Target: the YcgL domain-containing protein BW247_15695, a bacterial protein.

Target sequence: MKCFVYRSERRADTYLYLPRADDFSTVPEALMRVFGKASLALEFELTPARKLAQAEPRQVMESLREQGFYLQMPPANETLI

Starting binder, a nanobody (VHH), numbered sequentially along the chain: QVQLVESGGGSVQAGGSLRLSCAASGNTSSILNFGWFRQAPGKEREGVAALAILVSETYYADSVKGRFTVSLDNAKNTVYLQMNSLKPEDTALYYCAATKTFVARNVLRASRYDYWGQGTQVTVSA

Predicted complex (target, then binder):
Amino acid sequence: MKCFVYRSERRADTYLYLPRADDFSTVPEALMRVFGKASLALEFELTPARKLAQAEPRQVMESLREQGFYLQMPPANETLI
Amino acid sequence: QVQLVESGGGSVQAGGSLRLSCAASGNTSSILNFGWFRQAPGKEREGVAALAILVSETYYADSVKGRFTVSLDNAKNTVYLQMNSLKPEDTALYYCAATKTFVARNVLRASRYDYWGQGTQVTVSA
Repeated sequence: MKCFVYRSERRADTYLYLPRADDFSTVPEALMRVFGKASLALEFELTPARKLAQAEPRQVMESLREQGFYLQMPPANETLI
Repeated sequence: QVQLVESGGGSVQAGGSLRLSCAASGNTSSILNFGWFRQAPGKEREGVAALAILVSETYYADSVKGRFTVSLDNAKNTVYLQMNSLKPEDTALYYCAATKTFVARNVLRASRYDYWGQGTQVTVSA
């Protein structure tokens, strides 16, 4: 499946994966407020065998199928509540 | 590795209240969603309530809306399910679940969750 990766301007090392370029319609408004301005960083073909630096490809594919996006947070995120 | 331990289950008369607790331990700082699920004998496991931590949003099954409230005490890494106006049909084994994936759609679906507790029994007498 096609995958479009957007970098968050507001949050370091935080990325949003979409199945269609510039289509944020599936992303909750509340999440977009936390994520901030998005800039396209990468476009690639996602397969179960694709190696990703900080994500499991099958988990990303499932999230894209089930909700139309995948949020990648940095490994030690202490910003929640 | 995340471990979840439920407590607070028990027996209560219809119309009564119980508060379930779910203590999370291990690598809990990466958890993005919690969920409460239940399974009655001979039935499929069903989602009851969920919390998306990053956006502070809660979700409820229609059968429990207005009666159940999910909440998080982040300092204690503990998720609660306040259950009011209990009915006999609420009788079930209740499970706490968590995931490191941000989930905002179909949040009451068990397949969205990676970590599970052992469950705590809730029994509501007529």

Every effect on binding described here was computed by a structure prediction model; none was measured at the bench, and whether any of these designs truly binds is unknown.

## Mutant 1: positions 101 and 112

The first mutant carried two replacements in CDR3, the longest of the nanobody's three binding loops: T to L at position 101 and R to G at position 112. It was predicted to bind about as well as the starting design, which stayed the current lead. T101 had only grazed the target's Q59 and Y70, while L101 rested firmly against Q59. R112 had lain against the target's E66, and G112, with no side chain to offer, made no steady contact. A gain at one position may have offset a loss at the other, though the pair cannot show this.

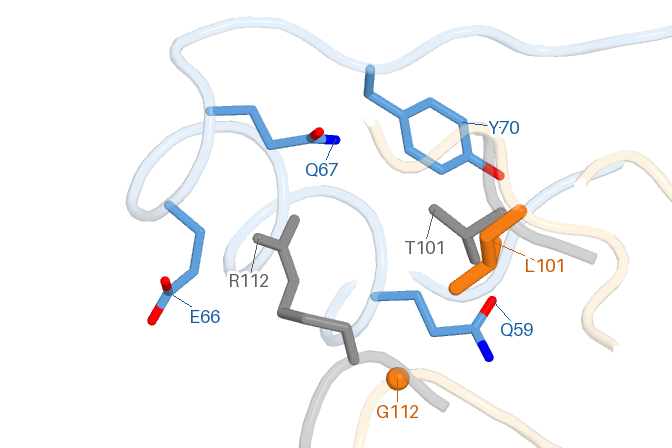
T to L at position 101 and R to G at position 112, with old side chains in gray, new ones in orange, and the target's Q59, E66, Q67 and Y70 in blue. These views use one predicted model apiece and draw its polar contacts as dashes; the description keeps to bonds found in a majority of the models.

## Mutant 2: positions 29 and 104

Next came S to Q at position 29 in CDR1 and A to K at position 104 in CDR3. This mutant was predicted to bind worse, and the current lead was kept. In the lead, S29 only brushed the target's N77, but A104 sat against P28, and its backbone hydrogen-bonded to Q67. The model could not place the mutant reliably, so its new contacts cannot be read. One plausible reason is size: lysine is far bulkier than alanine, and A104 was in close contact with the target.

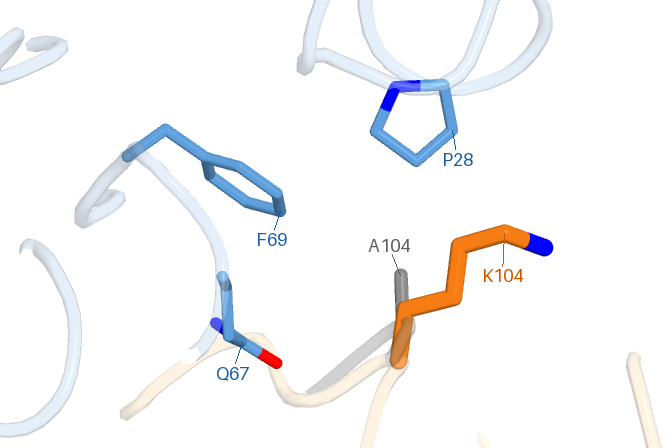
A to K at position 104, with the target's P28, Q67 and F69.

## Mutant 3: positions 57 and 105

Here E became S at position 57 in CDR2, and R became P at position 105 in CDR3. The mutant was predicted to bind far worse than the current lead, which carried on unchanged. E57 had made only slight contact with the target's A30. R105 did more: its side chain lay against the target's Q67, and its backbone hydrogen-bonded to the same residue. No trustworthy placement came out for the mutant. Proline's rigid backbone may have disturbed the loop at position 105, but the two replacements were not separated.

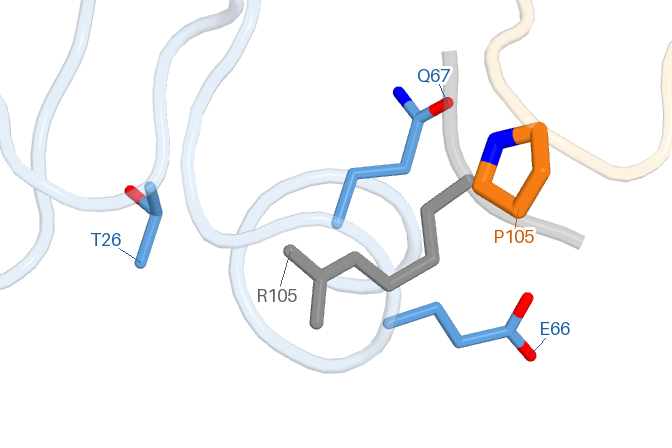
R to P at position 105, with the target's T26, E66 and Q67.

## Mutant 4: positions 29 and 109

This mutant combined S to R at position 29 in CDR1 with R to Y at position 109 in CDR3. It was predicted to bind about the same as the current lead, so the lead did not change. S29's light touch on the target's N77 gave way to an equally light touch by R29 on A76. The larger change was at position 109, where R109 had formed a salt bridge with the target's E66 and Y109 found no steady partner. Tyrosine carries no positive charge to pair with E66, yet the prediction held level. The contacts do not explain why.

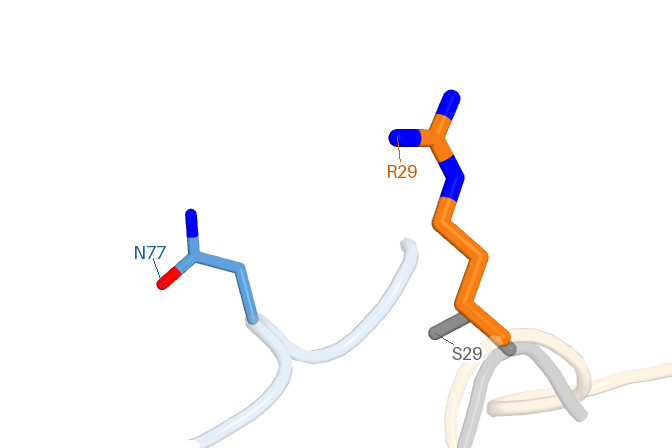
S to R at position 29, with the target's N77.

## Mutant 5: positions 102 and 109

Both replacements fell in CDR3: F to L at position 102 and R to Q at position 109. The mutant was predicted to bind worse, leaving the current lead in place. F102 had been the lead's broadest greasy contact, lying against the target's L31, F69 and L71, with its backbone hydrogen-bonded to Q67. R109 had supplied the salt bridge to E66. The mutant's own pose was too uncertain to interpret. Leucine is greasy but smaller than phenylalanine and not aromatic, so it may have filled that patch less well. The loss of charge at position 109 could also have contributed.

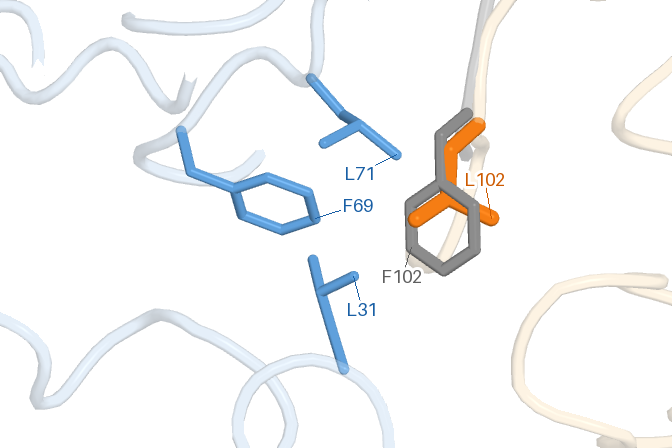
F to L at position 102, with the target's L31, F69 and L71.

## Mutant 6: positions 56 and 103

S was replaced by D at position 56 in CDR2, and V by S at position 103 in CDR3. The result was predicted to bind worse than the current lead, which was retained. Neither residue had been a major contact: S56 touched nothing steadily, and V103 only skimmed the target's Q67. With no dependable pose for the mutant, the contacts say little about the cause. A possible reason is that serine is smaller and more polar than valine, which may suit position 103 poorly.

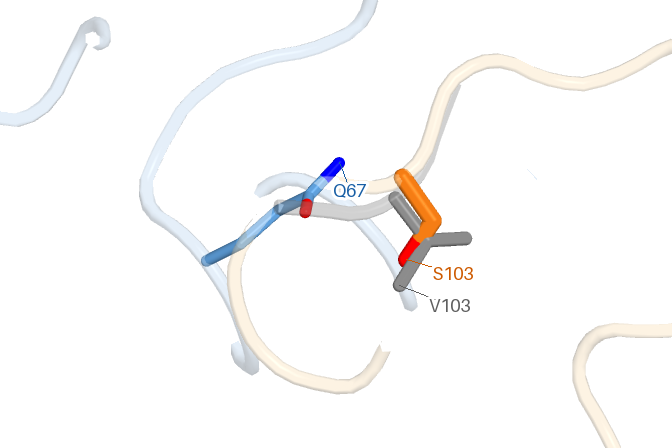
V to S at position 103, with the target's Q67.

## Mutant 7: positions 32 and 105

The replacements were L to W at position 32 in CDR1 and R to I at position 105 in CDR3. This mutant, too, was predicted to bind worse, and the current lead stood. L32 had rested on the target's M73, while R105 met Q67 through both side chain and backbone. How W32 and I105 would sit could not be modelled with confidence. Isoleucine lacks arginine's positive charge, a likely handicap at position 105, although the bulky tryptophan at position 32 may share the blame.

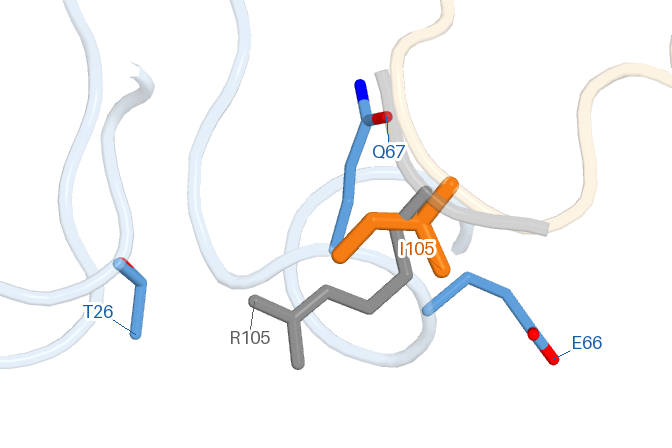
R to I at position 105, with the target's T26, E66 and Q67.

## Mutant 8: positions 106 and 112

In CDR3, N gave way to W at position 106 and R to S at position 112. The mutant was predicted to bind worse, so the current lead was carried forward. Both original residues faced the target's E66: N106 lightly, R112 more closely. The new arrangement was not resolved with any certainty. Serine has no positive charge to set near acidic E66, but glycine lacked one as well, and the mutant with G112 had held level. The large tryptophan at position 106 is therefore a reasonable suspect, not a proven one.

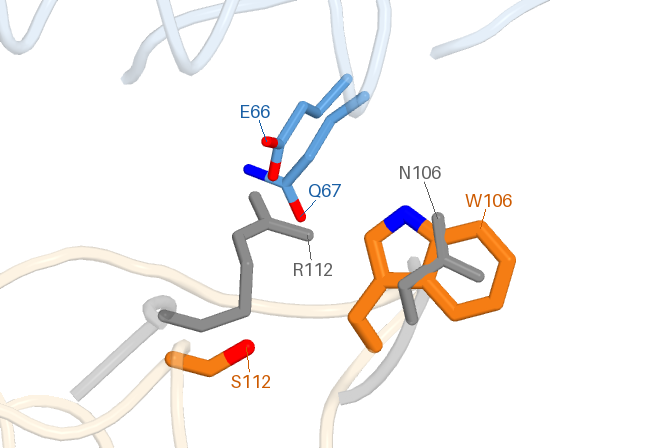
N to W at position 106 and R to S at position 112, with the target's E66 and Q67.

## Mutant 9: positions 104 and 109

A to V at position 104 was paired with R to K at position 109, both in CDR3. The pair was predicted to bind worse than the current lead, which remained in use. A104 had sat against the target's P28 with a backbone hydrogen bond to Q67, and R109 had bridged to E66. The mutant's contacts could not be assigned. Since lysine keeps the positive charge, the extra bulk of valine at position 104 may have mattered more, in keeping with the result for the larger K104.

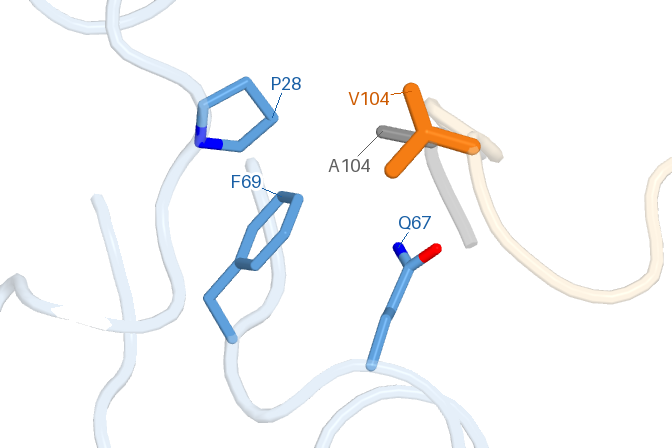
A to V at position 104, with the target's P28, Q67 and F69.

## Mutant 10: positions 103 and 112

Two more CDR3 residues changed: V to D at position 103 and R to H at position 112. The mutant was predicted to bind worse, and the current lead was unchanged. V103 had made a faint contact with the target's Q67, and R112 had lain against E66. No firm pose emerged. Aspartate brings a negative charge to a loop that lies close to the target's acidic E66, so repulsion is one possible reason.

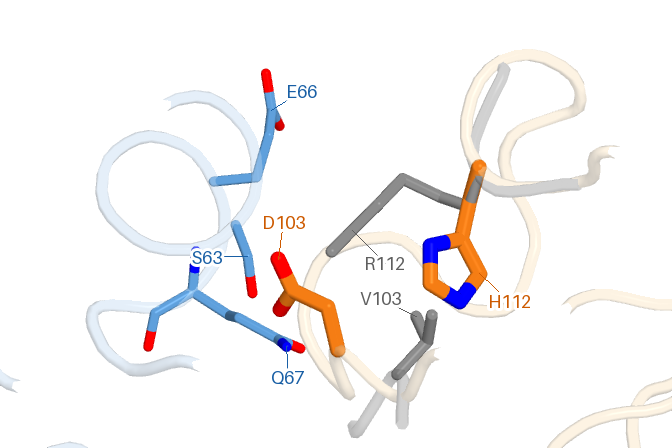
V to D at position 103 and R to H at position 112, with the mutant laid onto the earlier design's pose beside the target's S63, E66 and Q67.

## Mutant 11: positions 32 and 106

This time L became Y at position 32 in CDR1 and N became P at position 106 in CDR3. The mutant was predicted to bind worse, and the current lead held its place. L32 had rested on the target's M73, and N106 had lightly touched E66. The model gave no reliable view of either new residue. Rigid proline may have upset the CDR3 loop, while the larger, aromatic tyrosine, like tryptophan before it, may have suited position 32 poorly.

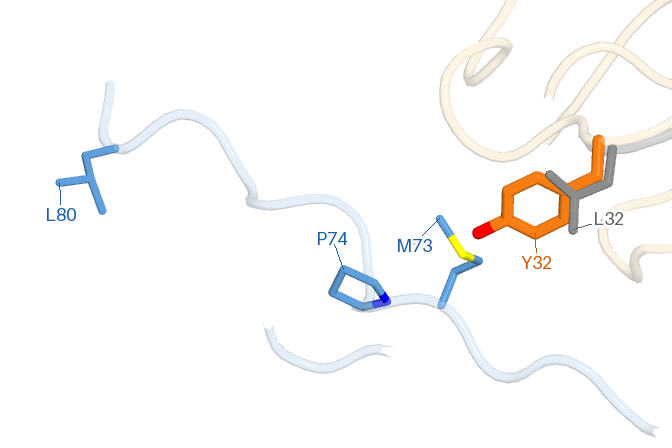
L to Y at position 32, with the target's M73, P74 and L80.

## Mutant 12: positions 101 and 105

The replacements were T to I at position 101 and R to K at position 105, both in CDR3. This mutant was predicted to bind better and became the current lead. I101 settled against the target's Q59, where T101 had only grazed Q59 and Y70. K105 kept everything R105 had: side-chain contact with Q67 and the backbone hydrogen bond to it. Isoleucine's larger greasy surface probably helped at position 101, while lysine preserved the positive charge at position 105. The share owed to each is unknown.

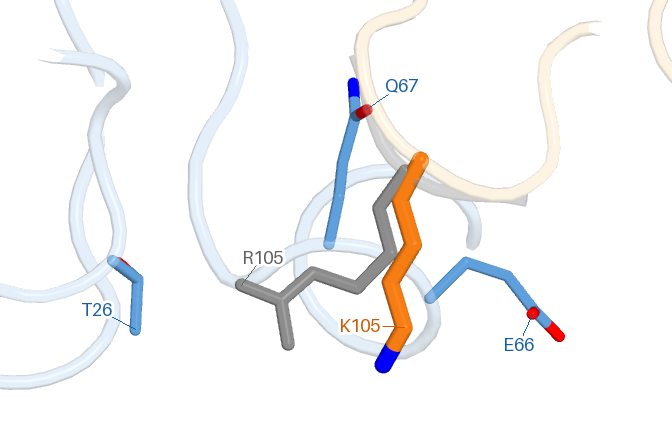
R to K at position 105, with the target's T26, E66 and Q67.

## Mutant 13: positions 54 and 55

Built on the new lead, this mutant changed two neighbors in CDR2: L to I at position 54 and V to W at position 55. It was predicted to bind far worse, and the current lead was kept. L54 had lain against the target's V34 and M73, and V55 against A30 and L31. The mutant could not be placed confidently. Tryptophan is much larger than valine and may not have fitted beside the helix holding A30 and L31, but L54I was changed at the same time.

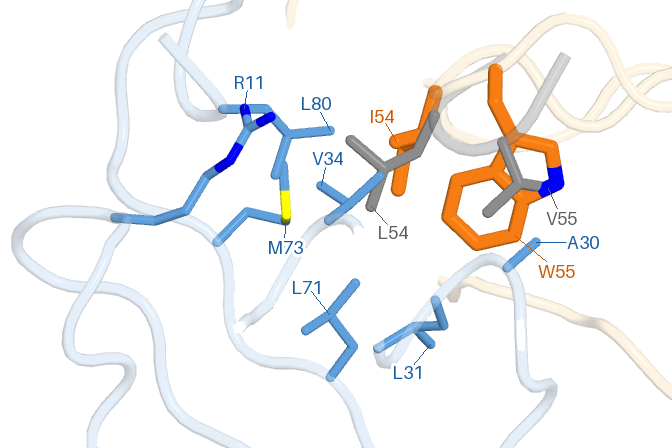
L to I at position 54 and V to W at position 55, with the target's R11, A30, L31, V34, L71, M73 and L80.

## Mutant 14: positions 32 and 103

L was replaced by Q at position 32 in CDR1, and V by I at position 103 in CDR3. The mutant was predicted to bind better and took over as the current lead. Its contacts hardly advertise this: Q32 touched the target's M73 more lightly than L32 had, and I103 grazed Q67 just as V103 had. Isoleucine's slightly larger greasy side chain may have helped at position 103, where S and D had both appeared in weaker predictions. The contacts alone do not account for the gain.

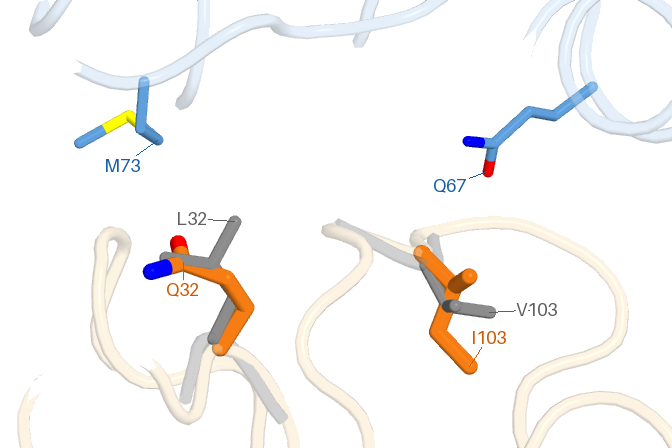
L to Q at position 32 and V to I at position 103, with the target's Q67 and M73.

## Mutant 15: positions 55 and 57

Two CDR2 residues both became threonine: V to T at position 55 and E to T at position 57. The mutant was predicted to bind better, making it the current lead. T55 stayed against the target's A30 and L31, as V55 had, and T57 touched A30 as lightly as E57 did. Threonine is close to valine in size, which may explain why the contact at position 55 survived. Nothing in the contacts explains the improvement itself.

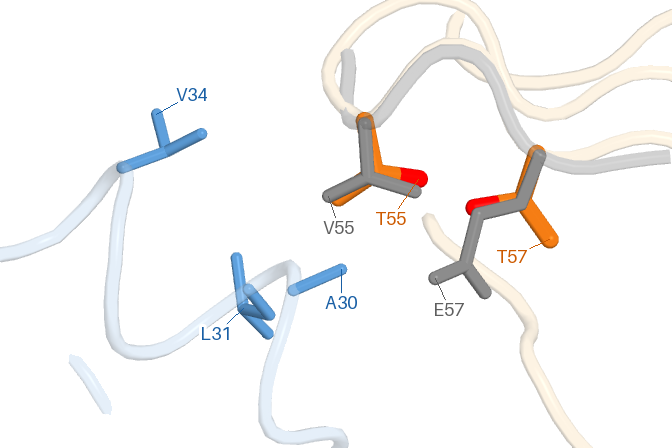
V to T at position 55 and E to T at position 57, with the target's A30, L31 and V34.

## Mutant 16: positions 54 and 105

The replacements were L to F at position 54 in CDR2 and K to H at position 105 in CDR3. The mutant was predicted to bind worse, so the current lead stayed. Yet F54 reached more of the target than L54, touching R11, T14, L31, V34, L71 and M73, and H105 kept both of K105's contacts with Q67. Elsewhere, Q32 and I103 pressed closer to M73 and Q67, while A104 lost its contact with P28. Histidine is usually less positively charged than lysine, which may have counted against it.

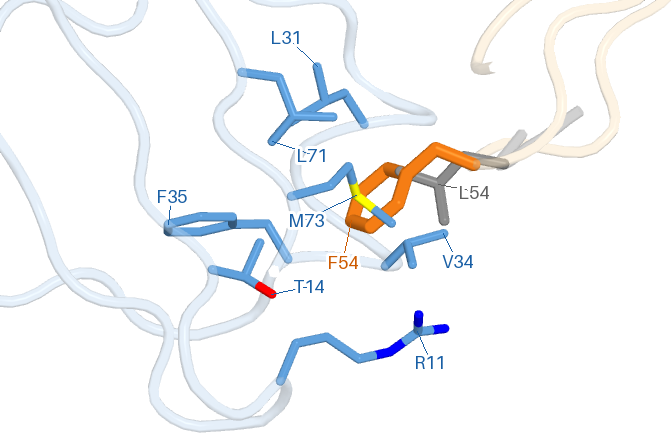
L to F at position 54, with the target's R11, T14, L31, V34, F35, L71 and M73.

## Mutant 17: positions 27 and 29

In CDR1, N became R at position 27 and S became L at position 29. The mutant was predicted to bind about as well as the current lead, which was not replaced. N27 had hydrogen-bonded to the target's E78 and lain against it; R27 lost that partner and only brushed N77. L29 touched A76 as lightly as S29 had. Arginine's charge could in principle have suited acidic E78, but no such contact appeared, and the contacts do not show what made up for the loss.

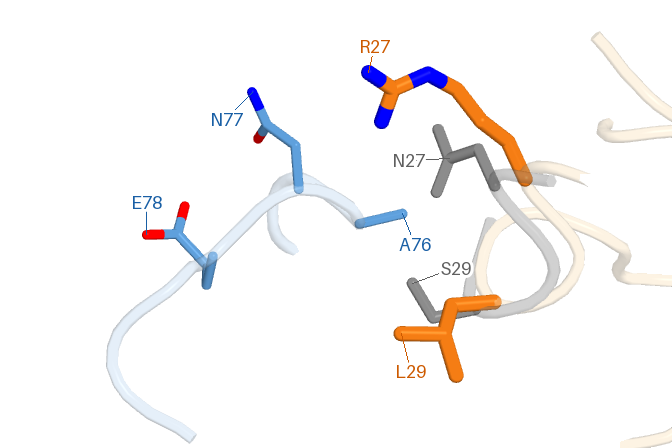
N to R at position 27 and S to L at position 29, with the target's A76, N77 and E78.

## The best design

The overall best was the lead from mutant 15, carrying Q32, T55, T57, I101, I103 and K105. It was predicted to bind far better than the starting design, though confidence in its modelled interface was only moderate.

Best design: QVQLVESGGGSVQAGGSLRLSCAASGNTSSIQNFGWFRQAPGKEREGVAALAILTSTTYYADSVKGRFTVSLDNAKNTVYLQMNSLKPEDTALYYCAATKIFIAKNVLRASRYDYWGQGTQVTVSA

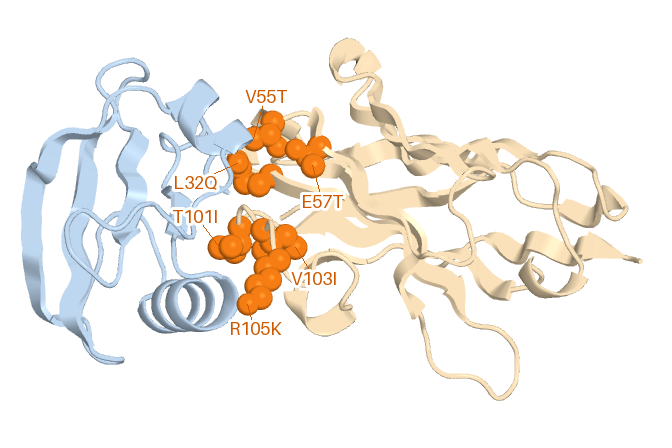
The whole final complex, with the target in pale blue, the binder in pale orange, and the side chains that differ from the start shown as orange spheres.

## What this target wants from a binder

The predictions favored a CDR3 that carries most of the interface. At position 102, a large aromatic residue covered the target's greasy L31, F69 and L71, and the one mutant with leucine there fared worse, though position 109 changed too. Position 104 seemed to want something small: both K and V appeared in worse predictions, each with a partner change. At position 105, a long, positively charged side chain looked best beside Q67, with K in a better design and P, I and H in worse ones. Greasy residues suited position 101, where L held level and I came with a gain. At position 103, I was favored over S and D.

CDR2 met the target's helix at A30, L31 and V34. There the predictions favored leucine at position 54 and a modest side chain such as threonine at position 55, with tryptophan a poor prospect. In CDR1, glutamine at position 32 accompanied a gain, while W and Y accompanied losses.

Charge pairing with the target's acidic residues was less clear-cut. R109 bridged to E66 in the best design, yet Y109 held level while Q109 and K109 came with losses. Likewise, R112 could become glycine and N27 arginine without a predicted cost in the mutants that carried them. The predictions advise against bulk at position 104, proline at 105 and probably 106, and a negative charge at 103. They also warn against counting contacts: F54 touched more of the target in a mutant that was still predicted to bind worse. Because every mutant changed two residues, each of these lessons is a lead to test singly.